Fitting an antibody around a tyrosine on a Campylobacter regulator

A tyrosine on a helix, with charged residues close by in the sequence, is the landmark of this site. It belongs to an XRE family transcriptional regulator from Campylobacter, and the sequence used here may be just one domain of the protein. The binder is an antibody Fv, made of the variable domains of a heavy chain (HC) and a light chain (LC).

Target: MQSFKWQISKRLKQAMRERDIDNLTLVRRTDELYSRSHPGHDEDMRAEVYTVLDEYAPNVDIEIFDLVCKILDVKIELGKDA

Starting design: VH: DVQLQESGPSLVKPSQTLSLTCSVTGDFSSDDDLSWIRKFPGNRLEYMGFVDYDGDSGYNPSLKSRISITRDTSKNQYYLDLNSVTTEDTATYYCANGGLDYWGQGTLVTVSA VL: DIVLTQSPATLSVTPGNSVSLSCRASQSVELLLHWYQQKSHESPRLLIKYAVLKLSGIPSRFSGSGSGTDFTLSINSVETEDFGMYFCQQSKGEIYTFGGGTKLEIK

Predicted complex (target, then binder):
């Protein structure tokens, strides 16, 4: 069984294909949402979007992950037995 | 923890098939694709291809007519077959995960008459 | 195929000095450019993913920069254990490719 991170990264990339959203568009939209919550930030969050999509990345910024899910309309639900 | 280990012959004659095995210990197989990479004399690296978790393969076009990458999930083993080798196929062969962040130790294969 | 050109091919440095290694892609790879170190008789070791993200355990003297087609690996105050080969690798294309490498050697 593949890890949770692996599975969700694959699902997010599938959602990108379904919506015809490429990497650069996802990065731009993520940066726009992130900047609303962090006025005047100087952090480069572009690479963090790529870590969210990377099945093999062991760590992910949870705020960036949440923004990507919102942009792609991917809902994460916790199961009773999870 | 996960370990990858390449095995197979160190010497192969021209025109034969080079066959290597990557043996996996630990929790590797639940997470990953398996890739083969080779390093030629002179330090040039070439990505050869992969087999994914579903058993589907993708190959470097320069090798596509000669290469096969497969797996046996019951043995936690992955295989590289390279047909019709020449001396230009002399290299150190590595297996690695799909993200290329975890590599085996490599095995030198010399192709010589 | 996306061609990665590394320069210089060989870089001689006295320990304690700083160096920069270049990787140029034949077309944009966005941030999908990764850096590896390979010492004699060892397997490649991934240092940096996505041009800028250092992996856990990689010394602070290493850093990456760039995007698109031009990328740099910087090593501040080179230490004796840093000598060896350095490769860039792209994951934008259907087939991954590596640069030709830069050999970092003692001056």
């Amino acid at each position: 069984m593949q890890s949770f991170k692996w599975q969700i990264s694959k699902r997010l990339k599938q959602a990108m294909r379904e919506r015809d959203i490429d990497n650069l568009t996802l990065v731009r939209r993520t940066d726009e949402l992130y900047s609303r919550s962090h006025p005047g930030h100087d952090e480069d969050m572009r690479a963090e979007v790529y870590t969210v999509l990377d099945e093999y990345a062991p760590n992910v910024d949870i705020e960036i992950f949440d923004l990507v899910c919102k942009i792609l309309d991917v809902k994460i639900e916790l199961g009773k037995d999870a | 923890d996960v370990q990858l280990q390449e095995s197979g012959p160190s010497l192969v004659k021209p025109s034969q098939t080079l066959s290597l095995t990557c043996s996996v210990t630990g929790d590797f197989s639940s997470d990953d694709d398996l890739s083969w990479i080779r390093k030629f004399p002179g330090n040039r690296l070439e990505y050869m291809g992969f087999v994914d978790y579903d058993g589907d393969s993708g190959y470097n076009p320069s090798l596509k007519s000669r290469i096969s990458i497969t797996r046996d999930t019951s043995k936690n083993q992955y295989y590289l077959d390279l047909n019709s080798v020449t001396t230009e196929d002399t290299a150190t062969y590595y297996c690695a995960n799909g993200g290329l962040d975890y590599w085996g130790q490599g095995t030198l294969v010399t192709v010589s008459a | 195929d996306i061609v990665l050109t590394q320069s210089p091919a060989t870089l001689s440095v006295t320990p304690g000095n700083s160096v920069s290694l270049s990787c140029r892609a034949s077309q944009s790879v966005e941030l999908l450019l990764h850096w590896y170190q390979q010492k004699s008789h060892e397997s490649p070791r991934l240092l940096i993913k996505y041009a800028v993200l250092k992996l856990s355990g990689i010394p602070s003297r290493f850093s990456g920069s760039g995007s698109g087609t031009d990328f740099t690996l910087s090593i501040n105050s080179v230490e004796t254990e840093d000598f060896g080969m350095y490769f860039c690798q792209q994951s934008k294309g259907e087939i991954y490719t590596f640069g030709g490498g830069t050999k970092l050697e003692i001056k």

All structures and binding effects here are model predictions, so experiments could tell a different story. Numbering runs sequentially along each chain and follows no antibody scheme. Each mutant is built on the baseline, the best design so far, and compared with it.

At the start, LC Glu30, Leu31, Leu32 and Tyr50 gather around the target's Tyr50, and LC Lys49 forms a salt bridge with target Asp54. The HC meets the target's N-terminal stretch, from Gln2 to Trp6, along with its Tyr56.

What does LC p.Glu30Asp, in CDR-L1, do to the complex?

Result: Computed binding goes down sharply. LC Glu30 hydrogen bonds to target Asn23 and Tyr50 and rests against both, as well as Leu24. Aspartate keeps the charge but is one methylene shorter, so it may fall short of those partners in this setting. The mutant cannot be placed on the target with confidence, which leaves that explanation tentative.

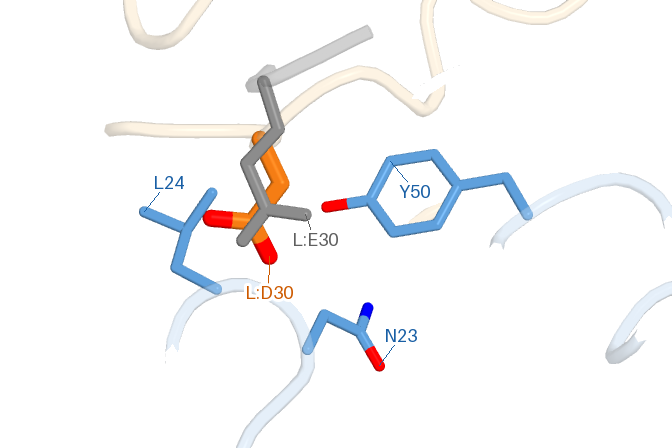
LC p.Glu30Asp beside target Asn23, Leu24 and Tyr50, with the old side chain in gray, the new one in orange and target residues in blue. Here and below, any dashes link polar atoms that lie close in one sampled model; the description keeps to bonds found in a majority of the models.

How does LC p.Leu55Met, in CDR-L2, fare?

Result: Predicted affinity is essentially unchanged. Neither the branched leucine nor the more flexible methionine keeps up a contact with the target, so the swap probably has little to act on. The baseline stays.

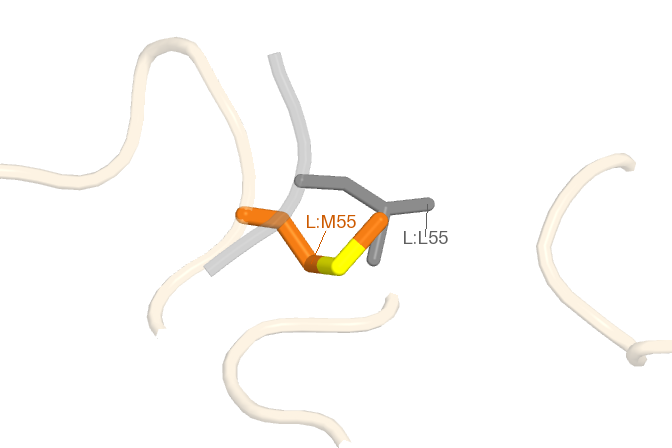
LC p.Leu55Met, with no target residue near enough to be drawn.

What happens with HC p.Asp32Ile + LC p.Leu53Lys?

Result: The pair outperforms the baseline in silico. In CDR-L2, LC Leu53 lies against target Ala47, whereas the lysine forms a salt bridge with the neighboring Glu48. In CDR-H1, HC Asp32 rests on target Tyr56, while the isoleucine only grazes Gln2. Elsewhere, HC Tyr53 gains contact with target Lys10, and HC Asp31 loses its hydrogen bond to the backbone of target Ser3.

The new charge pair is an appealing explanation, but this mutant cannot divide the credit between its mutations. Both are carried into the new baseline.

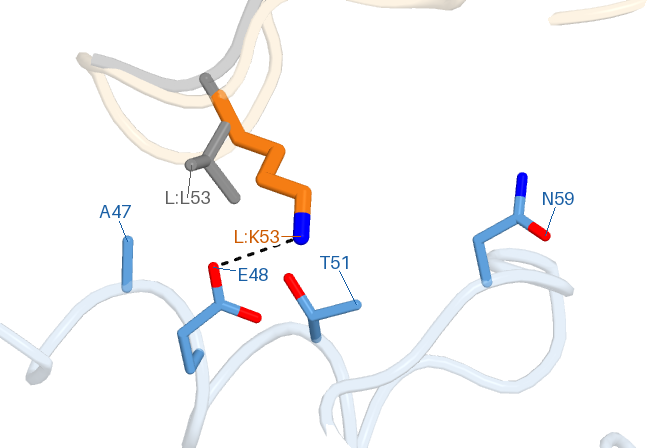
LC p.Leu53Lys with target Ala47, Glu48, Thr51 and Asn59.

Does HC p.Tyr53His, in CDR-H2, change anything?

Result: Computed binding holds about level. HC Tyr53 leans on target Trp6 and Lys10, and the smaller histidine ring retains only Trp6. That appears to be enough here, but the mutation offers no advantage and is not kept.

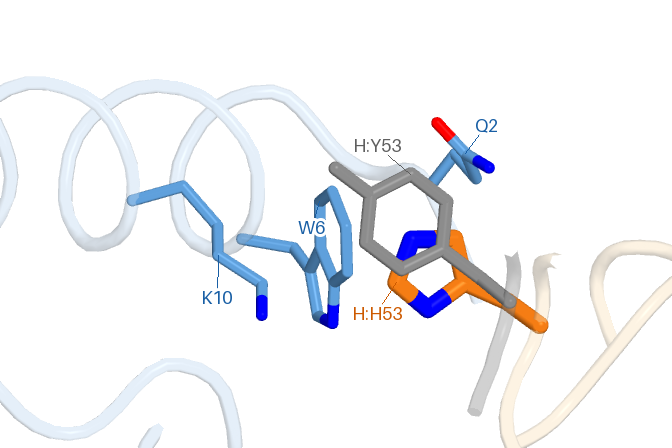
HC p.Tyr53His with target Gln2, Trp6 and Lys10.

What is the effect of LC p.Leu32Tyr, in CDR-L1?

Result: It is predicted to destabilize the complex severely. Both the old and new side chains sit against target Tyr50, and the visible damage is next door. LC Glu30 loses its hydrogen bonds to target Asn23 and Tyr50 and its contact with Leu24. The larger, hydroxyl-tipped side chain may be pushing the glutamate out of position, a reminder that a mutation can keep its own contact while disturbing a neighbor's.

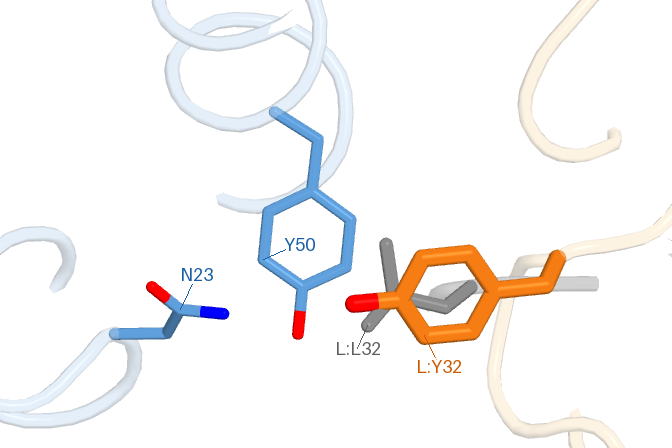
LC p.Leu32Tyr with target Asn23 and Tyr50.

Where does HC p.Phe28Leu, in CDR-H1, leave the design?

Result: It performs much like the baseline in silico. HC Phe28 only brushes target Met1, and the leucine has no lasting contact at all. The backbone hydrogen bond from HC Ser30 to target Gln2 also disappears, suggesting that this edge of the interface has some slack. Phenylalanine stays.

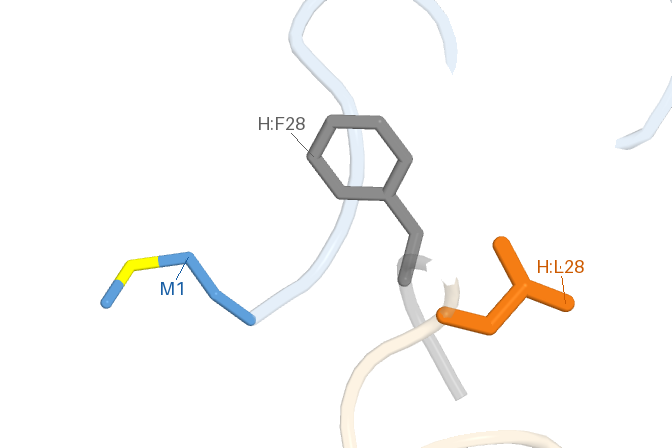
HC p.Phe28Leu beside target Met1.

What does LC p.Glu30Asp do on the present baseline?

Result: Predicted affinity is higher, and this mutant becomes the baseline. LC Glu30 hydrogen bonds to target Asn23 and Tyr50 and touches Leu24. The aspartate keeps a hydrogen bond to Tyr50, nestles against it, and trades the other partners for a salt bridge with target Arg46.

This is the same mutation that fared so poorly in the starting design. The backgrounds differ only by HC Ile32 and LC Lys53, which may settle the antibody where a shorter acid can reach the arginine. A verdict on a mutation belongs to the background it was tested in.

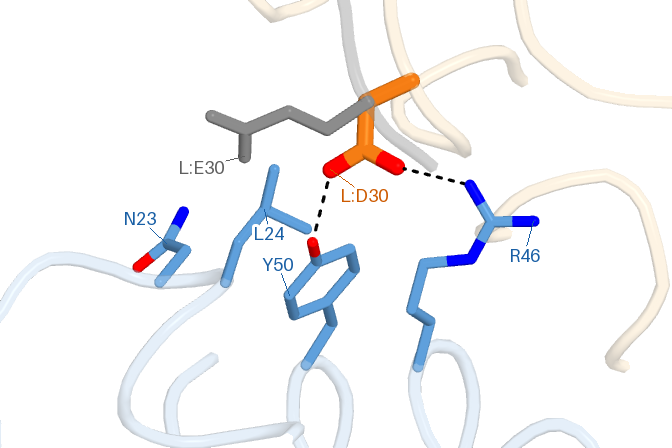
LC p.Glu30Asp with target Asn23, Leu24, Arg46 and Tyr50.

What comes of restoring the original residue with LC p.Lys53Leu?

Result: Computed binding goes down steeply. LC Lys53 pairs with target Glu48 and lies along Thr51, while leucine returns to Ala47 and has no charge to offer the glutamate. This isolates one half of the earlier double mutant and shows that the lysine matters in the current model, probably through its salt bridge. It stays, and the separate worth of HC Ile32 remains unknown.

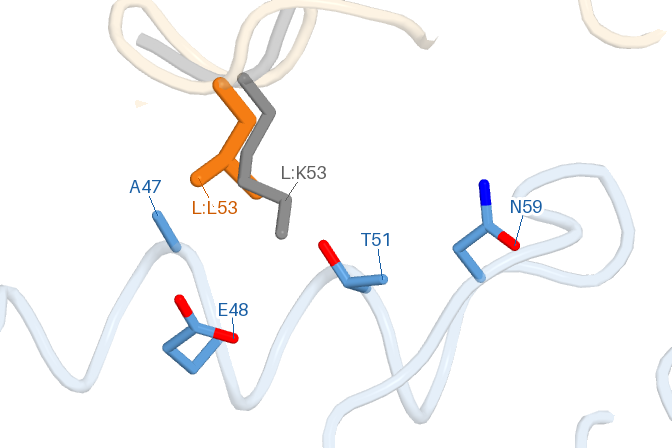
LC p.Lys53Leu with target Ala47, Glu48, Thr51 and Asn59.

How does HC p.Phe28Tyr compare?

Result: There is no appreciable shift in predicted affinity. In this baseline HC Phe28 lies across target Met1, Gln2 and Ser3, and tyrosine keeps Gln2 and Ser3 with no new hydrogen bond from its hydroxyl. Together with the leucine mutant, this suggests a permissive position. The baseline is unchanged.

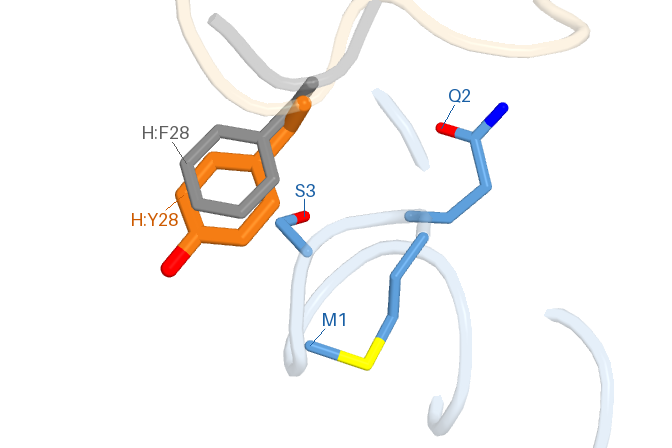
HC p.Phe28Tyr with target Met1, Gln2 and Ser3.

What about HC p.Tyr53His, now that LC Asp30 is in place?

Result: This time it underperforms in silico and is dropped. As before, histidine stays on target Trp6 and lets go of Lys10. The same change in contacts was neutral earlier, so the contacts alone do not explain the difference.

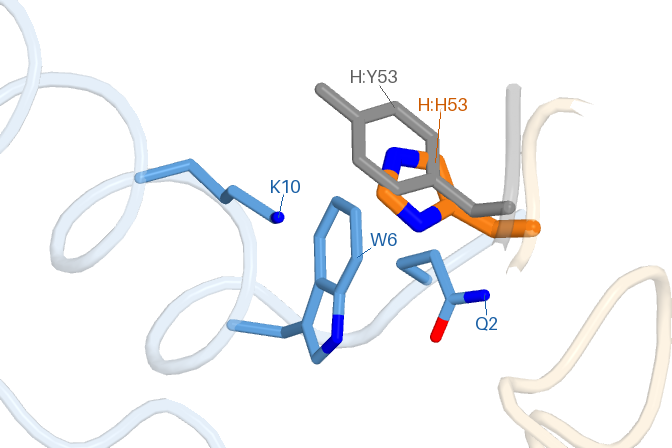
HC p.Tyr53His on the LC Asp30 baseline, with target Gln2, Trp6 and Lys10.

How do HC p.Tyr53His + LC p.Leu55Met behave together?

Result: Predicted affinity is much lower. HC His53 again touches target Trp6 without Lys10, and LC Met55 gives up the faint contact that the leucine now makes with target Pro58. The drop exceeds that of histidine alone, so the methionine seems to add a cost in this combination, although so slight a contact hardly accounts for it. Neither mutation is kept.

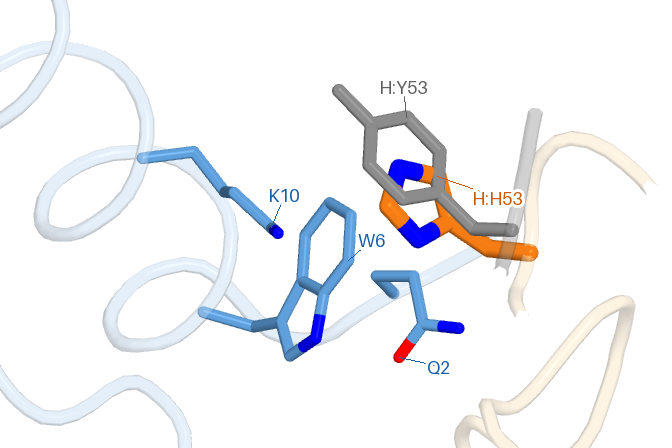
HC p.Tyr53His from the double mutant, with target Gln2, Trp6 and Lys10.

What follows from HC p.Ser30Ile + HC p.Asp31Gly, both in CDR-H1?

Result: Computed binding stays roughly where it is. Both positions hydrogen bond to target Gln2 through their backbone, before and after, which is probably why such different side chains are tolerated. HC Tyr53 also swaps target Lys10 for Gln2 at no evident net cost. The baseline stands.

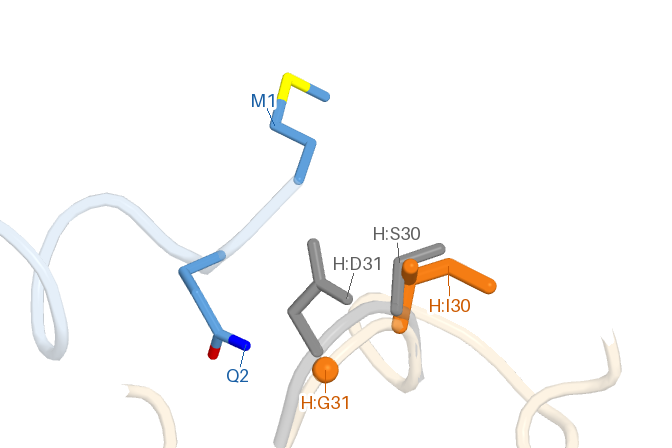
HC p.Ser30Ile + HC p.Asp31Gly with target Met1 and Gln2.

What does the model make of HC p.Asp31Ala + LC p.Tyr50Ser?

Result: The mutant underperforms by a wide margin in silico and has no reliable modelled position on the target. In the baseline, HC Asp31 makes its backbone bond to target Gln2, while LC Tyr50, in CDR-L2, presses against target Tyr50 and Asp54 and hydrogen bonds to the latter. Serine has a hydroxyl but lacks the ring's surface and reach. Since HC position 31 accepted glycine, the lost tyrosine is the likelier cause, though neither mutation is tested alone.

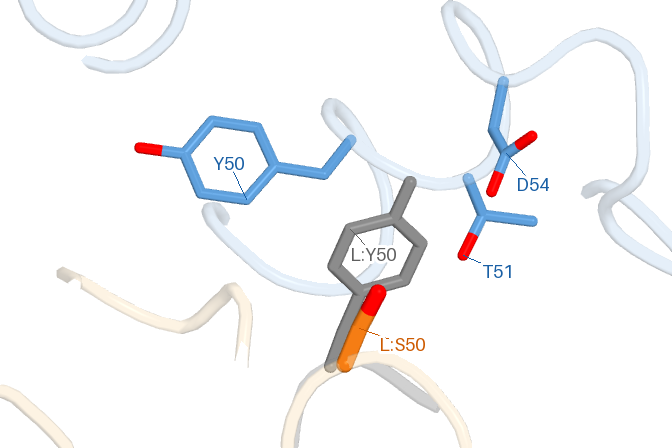
LC p.Tyr50Ser laid onto the baseline's pose, with target Tyr50, Thr51 and Asp54.

What happens with LC p.Leu32Phe?

Result: It is predicted to stabilize the complex and is carried forward. Like leucine, phenylalanine sits against target Tyr50, and its flat ring may fit that aromatic partner more closely. Tyrosine at this position fared very differently, but it was tested beside LC Glu30, whereas phenylalanine has Asp30 as its neighbor. The contrast could come from the hydroxyl, the background or both.

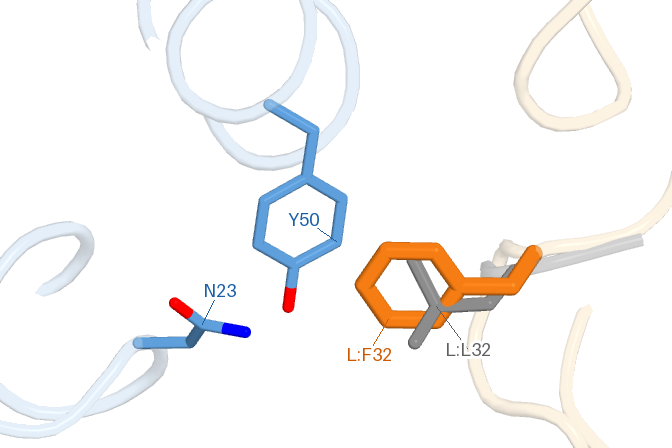
LC p.Leu32Phe with target Asn23 and Tyr50.

How does HC p.Tyr53Val affect the complex?

Result: Predicted affinity is about the same. HC Tyr53 now touches only target Trp6, and valine preserves that contact, while HC Phe28 slips off target Ser3. A small nonpolar side chain apparently serves as well as a ring in this background. Tyrosine is retained.

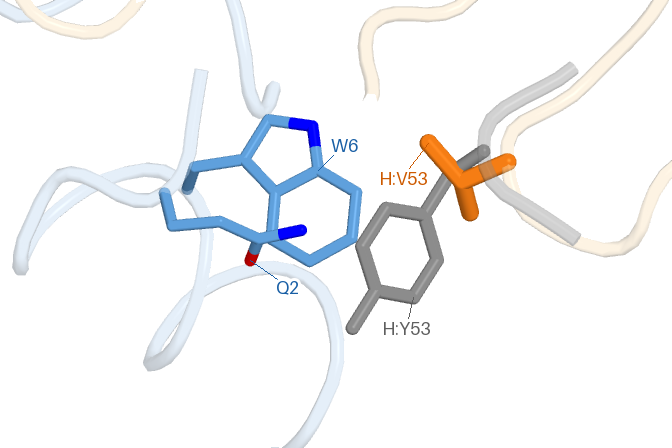
HC p.Tyr53Val with target Gln2 and Trp6.

The best design overall carries HC p.Asp32Ile + LC p.Glu30Asp + LC p.Leu32Phe + LC p.Leu53Lys. It far outperforms the starting design in silico, and its interface is modelled with confidence.

Final design: VH: DVQLQESGPSLVKPSQTLSLTCSVTGDFSSDIDLSWIRKFPGNRLEYMGFVDYDGDSGYNPSLKSRISITRDTSKNQYYLDLNSVTTEDTATYYCANGGLDYWGQGTLVTVSA VL: DIVLTQSPATLSVTPGNSVSLSCRASQSVDLFLHWYQQKSHESPRLLIKYAVKKLSGIPSRFSGSGSGTDFTLSINSVETEDFGMYFCQQSKGEIYTFGGGTKLEIK

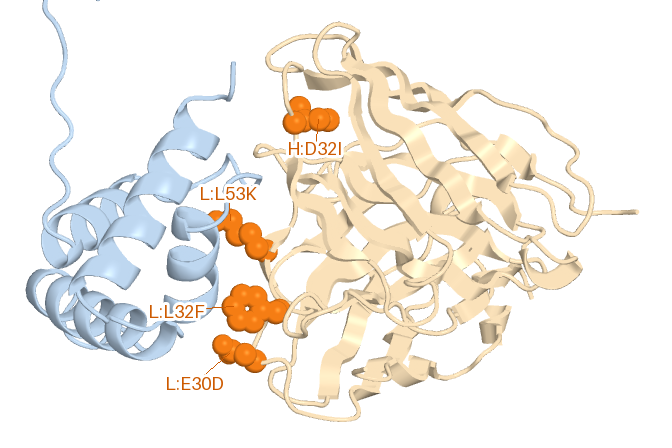
The whole final complex, with the target in pale blue, the binder in pale orange and side chains that differ from the start as orange spheres.

So what does this target want? The predictions favor an LC that surrounds target Tyr50 with nonpolar and aromatic side chains, here Leu31, Phe32 and Tyr50, and answers the nearby charges. LC Asp30 pairs with target Arg46, LC Lys53 with Glu48, and LC Lys49 with Asp54. Hydrogen bonds from LC Ser56 to target Asn59, LC Ser67 to Arg46 and HC Asp33 to Tyr56 round out the modelled interface, though these serines, HC Asp33, LC Leu31 and LC Lys49 were never varied.

The HC looks more forgiving. Position 31 holds target Gln2 through its backbone, position 28 accepts leucine or tyrosine, and position 53 covers target Trp6 with either tyrosine or valine. The predictions argue against leucine at LC 53, tyrosine at LC 32 beside Glu30, and histidine at HC 53 once LC Asp30 is present, especially with LC Met55. Shrinking LC Tyr50 also looks risky. Aspartate at LC 30 is favored only with HC Ile32 and LC Lys53 already in place, so these residues are best carried as a set.